# Reshaping a nanobody against holo-[acyl-carrier-protein] synthase

The target is holo-[acyl-carrier-protein] synthase from Bacillota.

Target sequence: MRIACGADIVENKRISDAVSRSDRFLEKNFTPGEIKYCRSKKTLMNQSLAARFAAKEAVSKALGTGFCATVQPIHIEVINDEKGKPHILLNEQLKARFPDIMDISVSLSHCKEYSVAYAVITFKEEQDGSHILSYG

Starting nanobody, numbered sequentially along the chain: EVQLVESGGGLVQPGGSLRLSCAASGFTFDDYWMSWVRQAPGKGLEWVSYIDQFGIKDNYADSVKGRFTISRDNSKNTLYLQMNSLRAEDTASYYCARSEGEDGPFDVWGQGTLVTVSS

Co-folded model of the target and the binder:
């Protein structure tokens, strides 16, 4: 099993400014489900968007790519379960590119000015998962 | 074909302001990090600022922090540098440069625009 991590911090105001400058920013970088969820947060919408953007970037770093032509924020969807816990869904192209991902875990936090995300990705090295890392 | 063209340089008094523009063509502007880099007369290149492809993350050299603001308008394929509280040491040729990431390398450069700050 191999572990990779990524972290990111985003200033909430930068997200709100980008949204104010262009409706296209939201649609290019966030899925309709993400936009609907963040709008449901009313006065906390911008914090929710910023936390999501940080999560997407943290995941891209944990994948080892960062954002690039083939790895964009829209390709990394943040979904909240019934209890509000965030989960990551990759699009089909990313899933095909990284077939050895076992799990992606994220944690999001924010204050008035900033949002931060941390992502951990576990990758399988063996199909049955019985092997333990050893030093030669 | 791939081009970056800077404009907006000129002569300005200390304490004054200028806004530089960099027009991009021949490539997908939104896919790239952009930077401003300057060269004072007789000196080497000094990195000034960068901005990510989204306009969300930016950073500045300590020498310009608080006085300069980088921005981009992806709908116009244009990068900007707002320079306030200009000082004589800001006198330089200013170049915009394209990169794939935060740390470079810079693969496309403009020809530069001269900023002269003098009384």
């Amino acid at each position: 099993m191999r572990i990779a991590c990524g972290a990111d911090i985003v200033e909430n105001k930068r997200i709100s400014d980008a949204v104010s400058r262009s409706d296209r920013f939201l649609e290019k970088n966030f899925t309709p489900g993400e936009i609907k969820y963040c709008r449901s947060k009313k006065t906390l919408m911008n914090q929710s968007l910023a936390a999501r953007f940080a999560a997407k970037e943290a995941v891209s770093k944990a994948l080892g790519t960062g954002f690039c032509a083939t790895v964009q924020p829209i390709h990394i969807e943040v979904i909240n379960d019934e209890k509000g816990k965030p989960h990551i869904l990759l699009n089909e192209q990313l899933k095909a590119r990284f077939p050895d991902i076992m799990d992606i875990s994220v944690s999001l936090s924010h204050c008035k000015e900033y949002s931060v995300a941390y992502a951990v990705i576990t990758f399988k090295e063996e199909q049955d998962g019985s092997h333990i890392l050893s030093y030669g | 074909e791939v081009q970056l063209v800077e404009s907006g340089g000129g002569l300005v008094q200390p304490g004054g302001s200028l806004r530089l523009s960099c027009a991009a063509s021949g490539f997908t502007f939104d896919d790239y990090w952009m930077s401003w880099v300057r060269q004072a007369p007789g000196k080497g290149l000094e990195w000034v600022s960068y901005i990510d492809q989204f306009g969300i993350k930016d950073n500045y050299a300590d020498s310009v922090k608080g006085r300069f603001t980088i921005s981009r308008d992806n709908s116009k394929n244009t990068l900007y540098l707002q320079m306030n509280s200009l000082r004589a040491e800001d006198t330089a040729s200013y170049y915009c440069a394209r990169s794939e990431g935060e740390d470079g390398p810079f693969d496309v450069w403009g020809q530069g625009t001269l900023v002269t700050v003098s009384s």

All structures and binding outcomes here are computed predictions, with no experimental measurements behind them.

## 1. K57Y

The binder's K57, in CDR2, forms salt bridges with target D8 and E57 and packs against the latter, although the target's positive K61 is close by. Would K57Y make a stronger or weaker binder?

Weaker, the prediction says, so the starting design remains the running best. The variant has no reliable pose to inspect, but a neutral tyrosine probably misses the attraction that lysine has for these acidic residues.

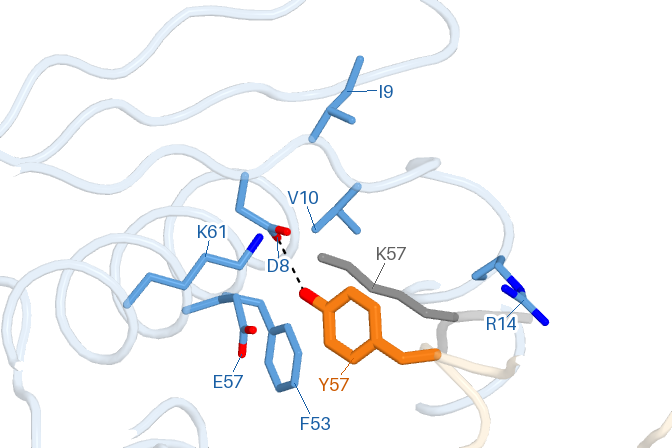
K57Y, with the old side chain in gray, the new one in orange and target residues, including D8, E57 and K61, in blue. Each close-up shows one of several predicted models, with close polar atoms joined by dashes; the text follows the consensus of the predictions, so the two can differ.

## 2. D30Y

In CDR1, the binder's D30 pairs its negative charge with target R24 and K28. Does predicted binding go up, go down or stay flat after D30Y?

Down, and the swap is dropped. Tyrosine's placement is uncertain, though it cannot form aspartate's salt bridges and may also be too bulky here.

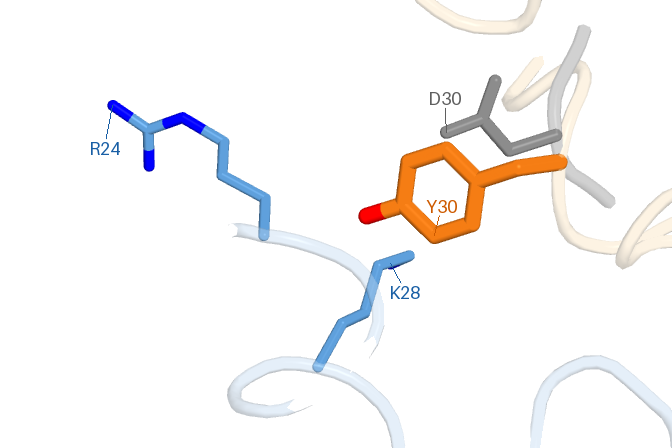
D30Y beside target R24 and K28.

## 3. F54M

The ring of F54, in the binder's CDR2, rests against target N29, F53, F67 and P73. Is F54M expected to enhance affinity, reduce it or be neutral?

It reduces predicted affinity, so F54 stays. No dependable pose emerges. Methionine is still hydrophobic, which suggests that this largely nonpolar patch prefers a broad, rigid ring to a flexible chain.

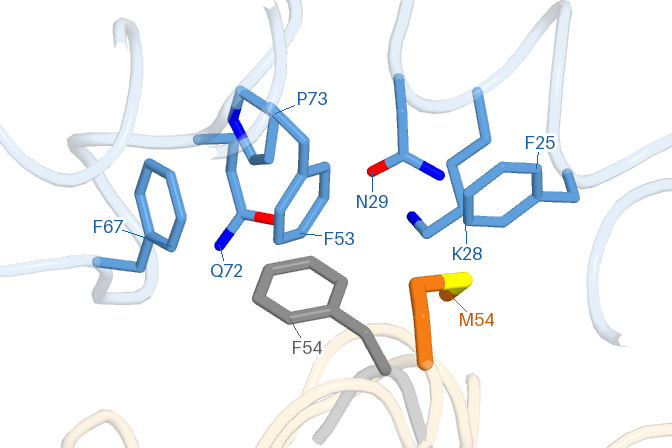
F54M among target residues including N29, F53, F67 and P73.

## 4. I56Y

Also in CDR2, I56 nestles against target R14, I15, F25 and F53. Is the computed effect of I56Y on affinity positive, negative or null?

Strongly negative, and the starting design holds. The variant cannot be placed with confidence. A plausible explanation is that a long ring with a polar tip fits poorly into a greasy space suited to compact isoleucine.

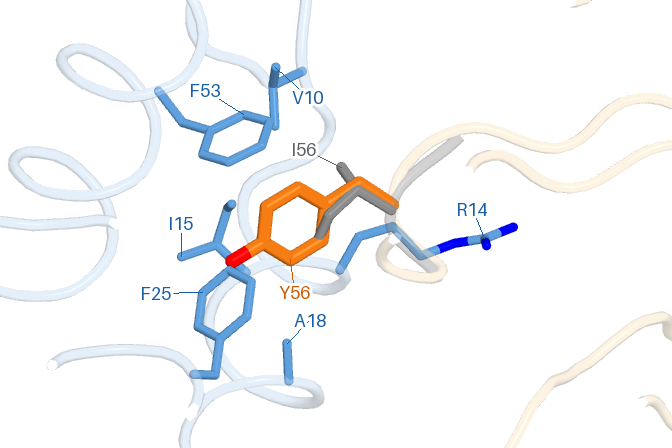
I56Y laid onto the earlier design's pose, near target R14, I15, F25 and F53.

## 5. T28W+G55L+E100L

The binder's T28 in CDR1 and E100 in CDR3 have no lasting contact with the target, while G55 in CDR2 only grazes target R14 and R21. How does T28W+G55L+E100L affect the modelled bound state?

It stabilises it, and this design becomes the running best. L55 packs against target R21. L100 lies against target A69, and its backbone hydrogen-bonds to target Q72. W28 finds no steady partner.

Other contacts rearrange too. Binder D31 gains a salt bridge to target R24. Binder F54 leaves target N29, F53 and F67, picking up packing with target F25 and a backbone hydrogen bond to R21. The leucines may help by supplying nonpolar surface where there was little contact, but no single swap can take the credit.

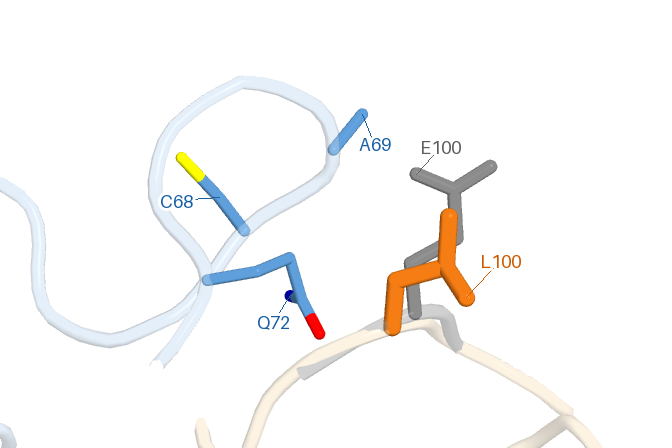
E100L near target C68, A69 and Q72, with the old binder laid onto the new pose.

## 6. D31N

In the new running best, CDR1's D31 forms salt bridges with target R24 and K28. What does D31N do to predicted affinity?

It reduces it sharply, so D31 is kept. There is no trustworthy pose, but the chemistry is informative. Asparagine has nearly the shape of aspartate without its charge, so the charge is probably what matters.

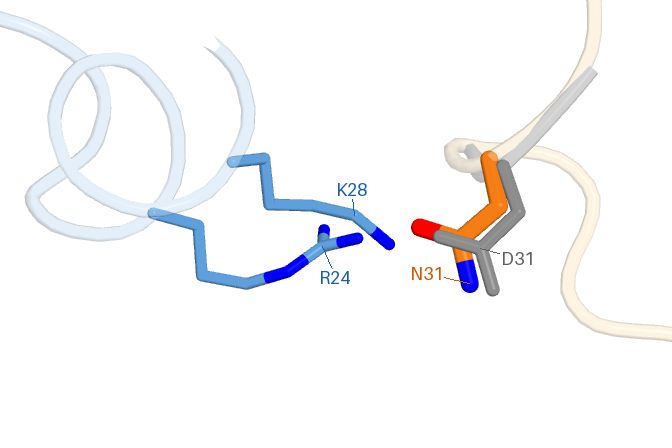
D31N laid onto the earlier design's pose, beside target R24 and K28.

## 7. G101F

G101, in the binder's CDR3, just brushes target F67. Would you expect a stronger or weaker binder from G101F?

The prediction is much weaker, and glycine stays. The pose shifts, leaving F101 only skimming target G64, G66, Y135 and G136. Binder D31 now packs against target A69 and hydrogen-bonds to its backbone, and binder F54 regains target F53.

Meanwhile, binder D30 loses its salt bridge to target R24, and D31 loses those to R24 and K28. Accommodating the ring seems to cost charge pairs that the new contacts cannot repay.

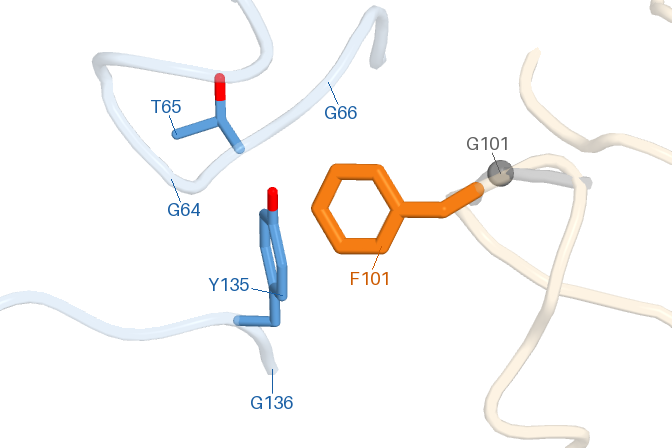
G101F near target G64, G66, Y135 and G136, with the old binder laid onto the new pose.

## 8. D31Q

This design returns to binder D31, the partner of target R24 and K28, with a longer side chain. Up, down or flat: where does computed binding go after D31Q?

Far down, with no convincing pose, and the swap is discarded. Neutral amides of both lengths now fare badly, which strengthens the case for a negative charge here.

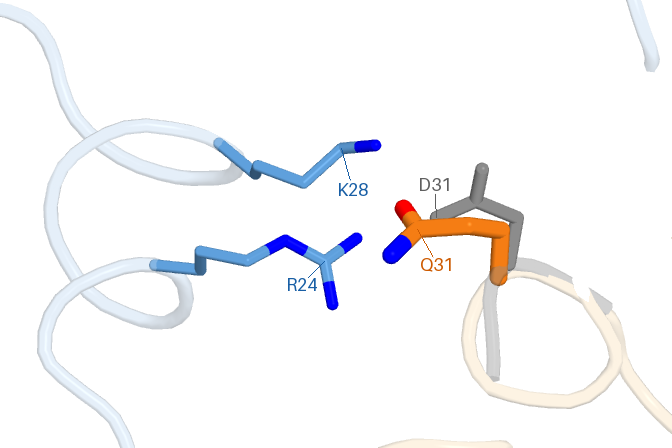
D31Q laid onto the earlier design's pose, with target R24 and K28.

## 9. F54L+I56L+L100V

Binder F54 lies against target F25 and K28, binder I56 against target R14, I15, F25 and F53, and binder L100 against target A69. Their backbones hydrogen-bond to target R21, R14 and Q72, respectively. Would you class F54L+I56L+L100V as enhancing, reducing or neutral for predicted affinity?

Strongly reducing, and none of the swaps is kept. The pose is unresolved, and the blame cannot be divided. All three positions remain hydrophobic, so side-chain shape probably matters at one or more of them.

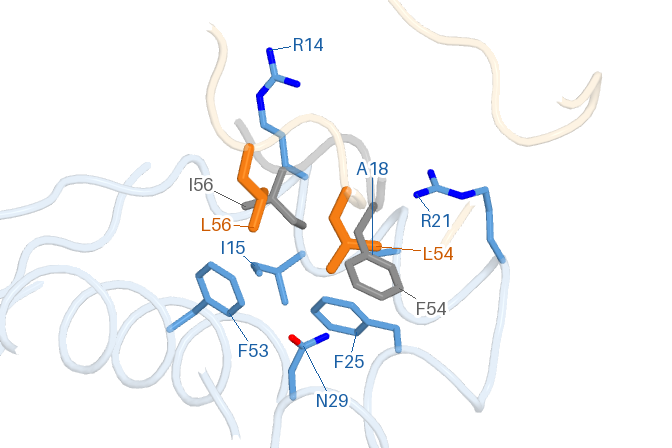
I56L and F54L among target residues including R14, I15, R21, F25 and F53.

## 10. D52S+Q53N

Neither D52 nor Q53 in the binder's CDR2 touches the target consistently. Is the effect of D52S+Q53N on modelled affinity positive, negative or null?

Positive, giving a new running best. S52 and N53 make no steady contact either, but binder F54 gains packing with target S22, while binder I56 stops packing against target R14. The smaller side chains might let the loop settle differently, though the contacts do not clearly explain the gain.

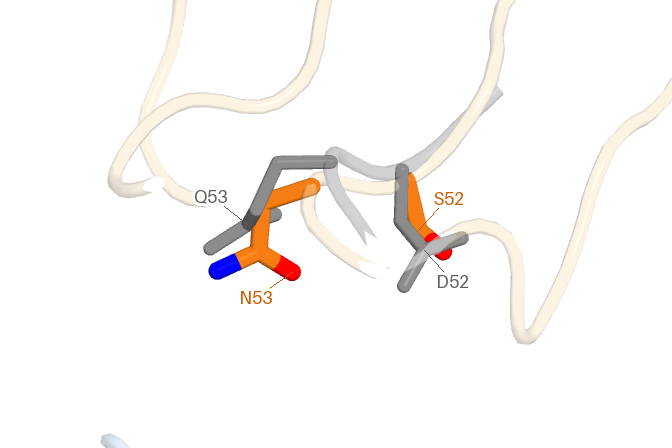
D52S+Q53N, with no target residue close enough to be drawn.

## 11. G101E

Binder G101 still makes only glancing contact with target F67. What is the impact of G101E on the predicted bound state?

It is greatly destabilised, and the running best stands. No reliable pose shows why. Since both an aromatic and an acidic replacement do badly, CDR3 may depend on glycine's small size or backbone freedom.

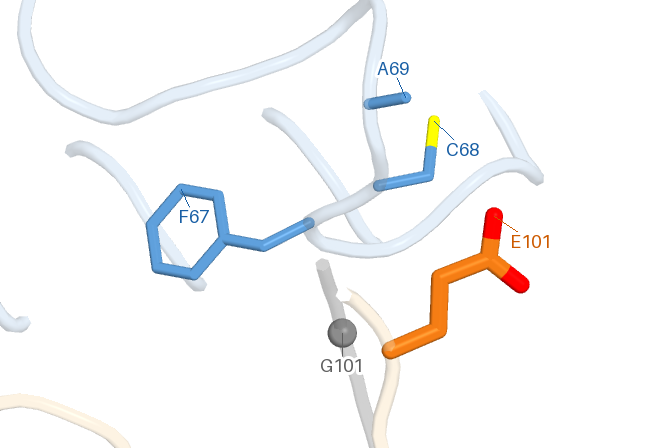
G101E near target F67, C68 and A69.

## 12. D30Y

In the current running best, binder D30 has different surroundings and only lightly touches target S22. Does D30Y give a stronger or weaker binder in this setting?

Much weaker by prediction, again without a settled pose, so D30 remains. That faint contact does not explain so large a loss. In both settings, aspartate may benefit from the target's nearby positive charges, or tyrosine may lack room.

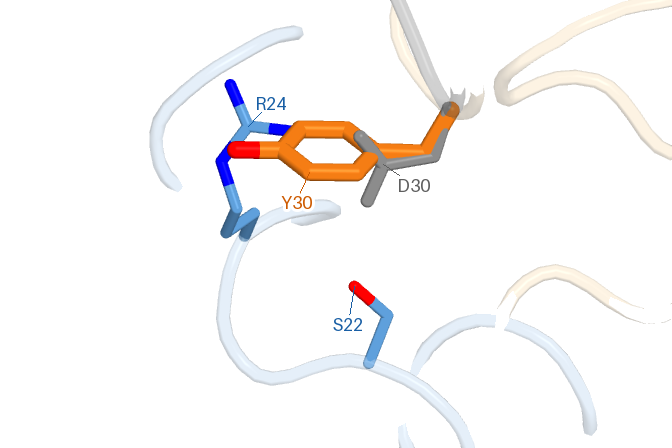
D30Y laid onto the earlier design's pose, near target S22 and R24.

## 13. D58A

D58, in the binder's CDR2, forms a salt bridge with target R14. If D58A trims it to a methyl group, is the binder expected to be stronger or weaker?

Weaker, and the swap is left behind. A58 has no steady contact with the target, so the missing charge pair is the likely cause.

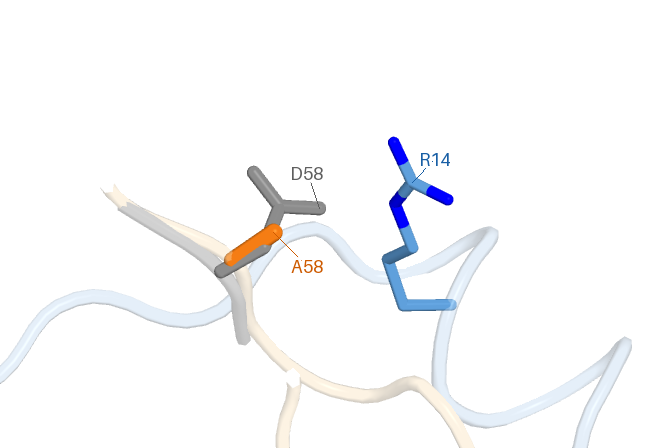
D58A beside target R14.

## 14. L55E

At this stage, binder L55 engages the target through a hydrogen bond from its backbone to target R14. Is predicted binding up, down or flat after L55E?

Up, and this design becomes the running best. E55 keeps the backbone bond and adds a salt bridge to target R21. Leucine could only lean against that arginine, so matching its charge probably accounts for the improvement.

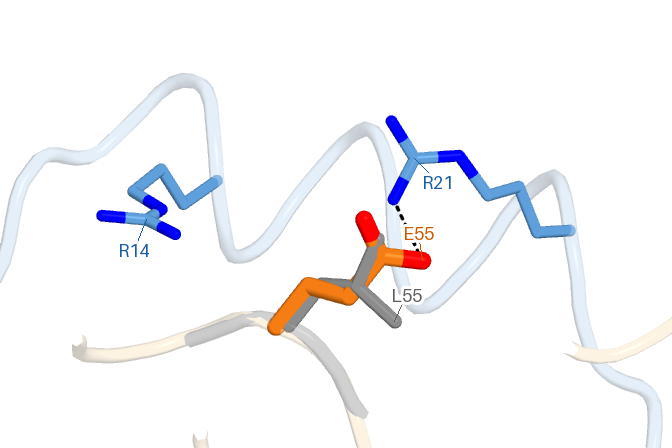
L55E with target R14 and R21.

## 15. W33Y

W33, in the binder's CDR1, only just reaches target E57 and F67. Is W33Y computed to enhance affinity, reduce it or be neutral?

It enhances predicted affinity and is carried forward. Y33 still grazes target F67 but no longer reaches E57. A smaller ring may fit more comfortably, although no new contact accounts for the result.

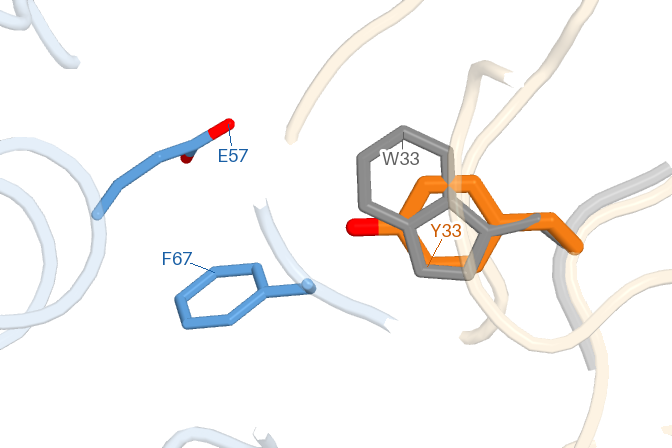
W33Y near target E57 and F67.

## 16. E55Q+K57R+G101M

Binder E55 pairs with target R21 and hydrogen-bonds through its backbone to target R14. Binder K57 pairs with target D8 and E57, and binder G101 brushes target F67. Is the predicted effect of E55Q+K57R+G101M on affinity positive, negative or null?

Strongly negative, so the running best is unchanged. Q55 keeps the backbone bond but loses the salt bridge. R57 retains lysine's salt bridges and adds a hydrogen bond to the backbone of target I9, though it no longer packs against target E57. M101 rests on target C68.

Elsewhere, the backbone hydrogen bonds from binder I56 to target R14 and from binder L100 to target Q72 disappear. Earlier designs make the lost charge at 55 and the lost glycine at 101 plausible causes, but no swap is tested alone here.

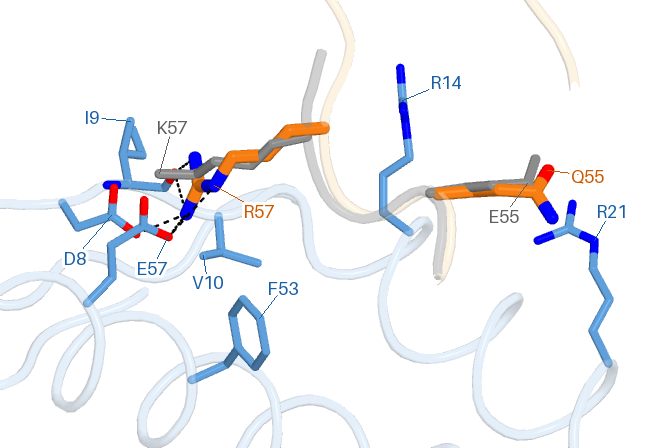
K57R and E55Q among target residues including D8, I9, R14, R21 and E57.

## What this target wants from a binder

The best design overall is design 15, which is predicted to bind far better than the start. It carries T28W+W33Y+D52S+Q53N+G55E+E100L, and its interface is modelled with confidence.

Final sequence: EVQLVESGGGLVQPGGSLRLSCAASGFWFDDYYMSWVRQAPGKGLEWVSYISNFEIKDNYADSVKGRFTISRDNSKNTLYLQMNSLRAEDTASYYCARSLGEDGPFDVWGQGTLVTVSS

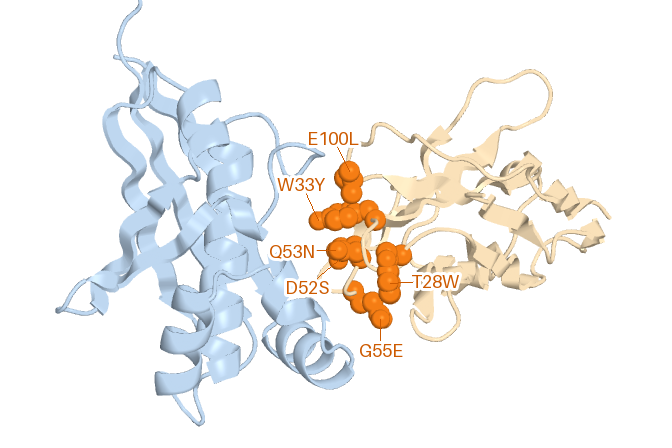
The whole final complex, with the target in pale blue, the binder in pale orange and side chains that differ from the start as orange spheres.

The predictions favor acidic side chains facing the target's basic helical surface. In the final model, binder D30 pairs with target R24, D31 with target R24 and K28, E55 with target R21, and D58 with target R14. Binder position 57 calls for the opposite charge, with lysine meeting target D8 and E57.

They also favor specific hydrophobic shapes in CDR2: an aromatic F54 against target S22, R24, F25 and K28, and a compact, branched I56 against target I15, F25 and F53. Binder W28 on target R24 and binder L100 on target A69 extend the packing, though neither is tested alone. Tyrosine is preferred over tryptophan at binder position 33, and S52 with N53 over the original pair, for reasons the contacts leave open.

The changes to avoid in the binder, on these predictions, are neutralising its charge pairs, replacing the ring at 54, putting a bulky ring at 56 and giving G101 a sizeable side chain. As G101 suggests, a residue that hardly touches the target is not necessarily free to change.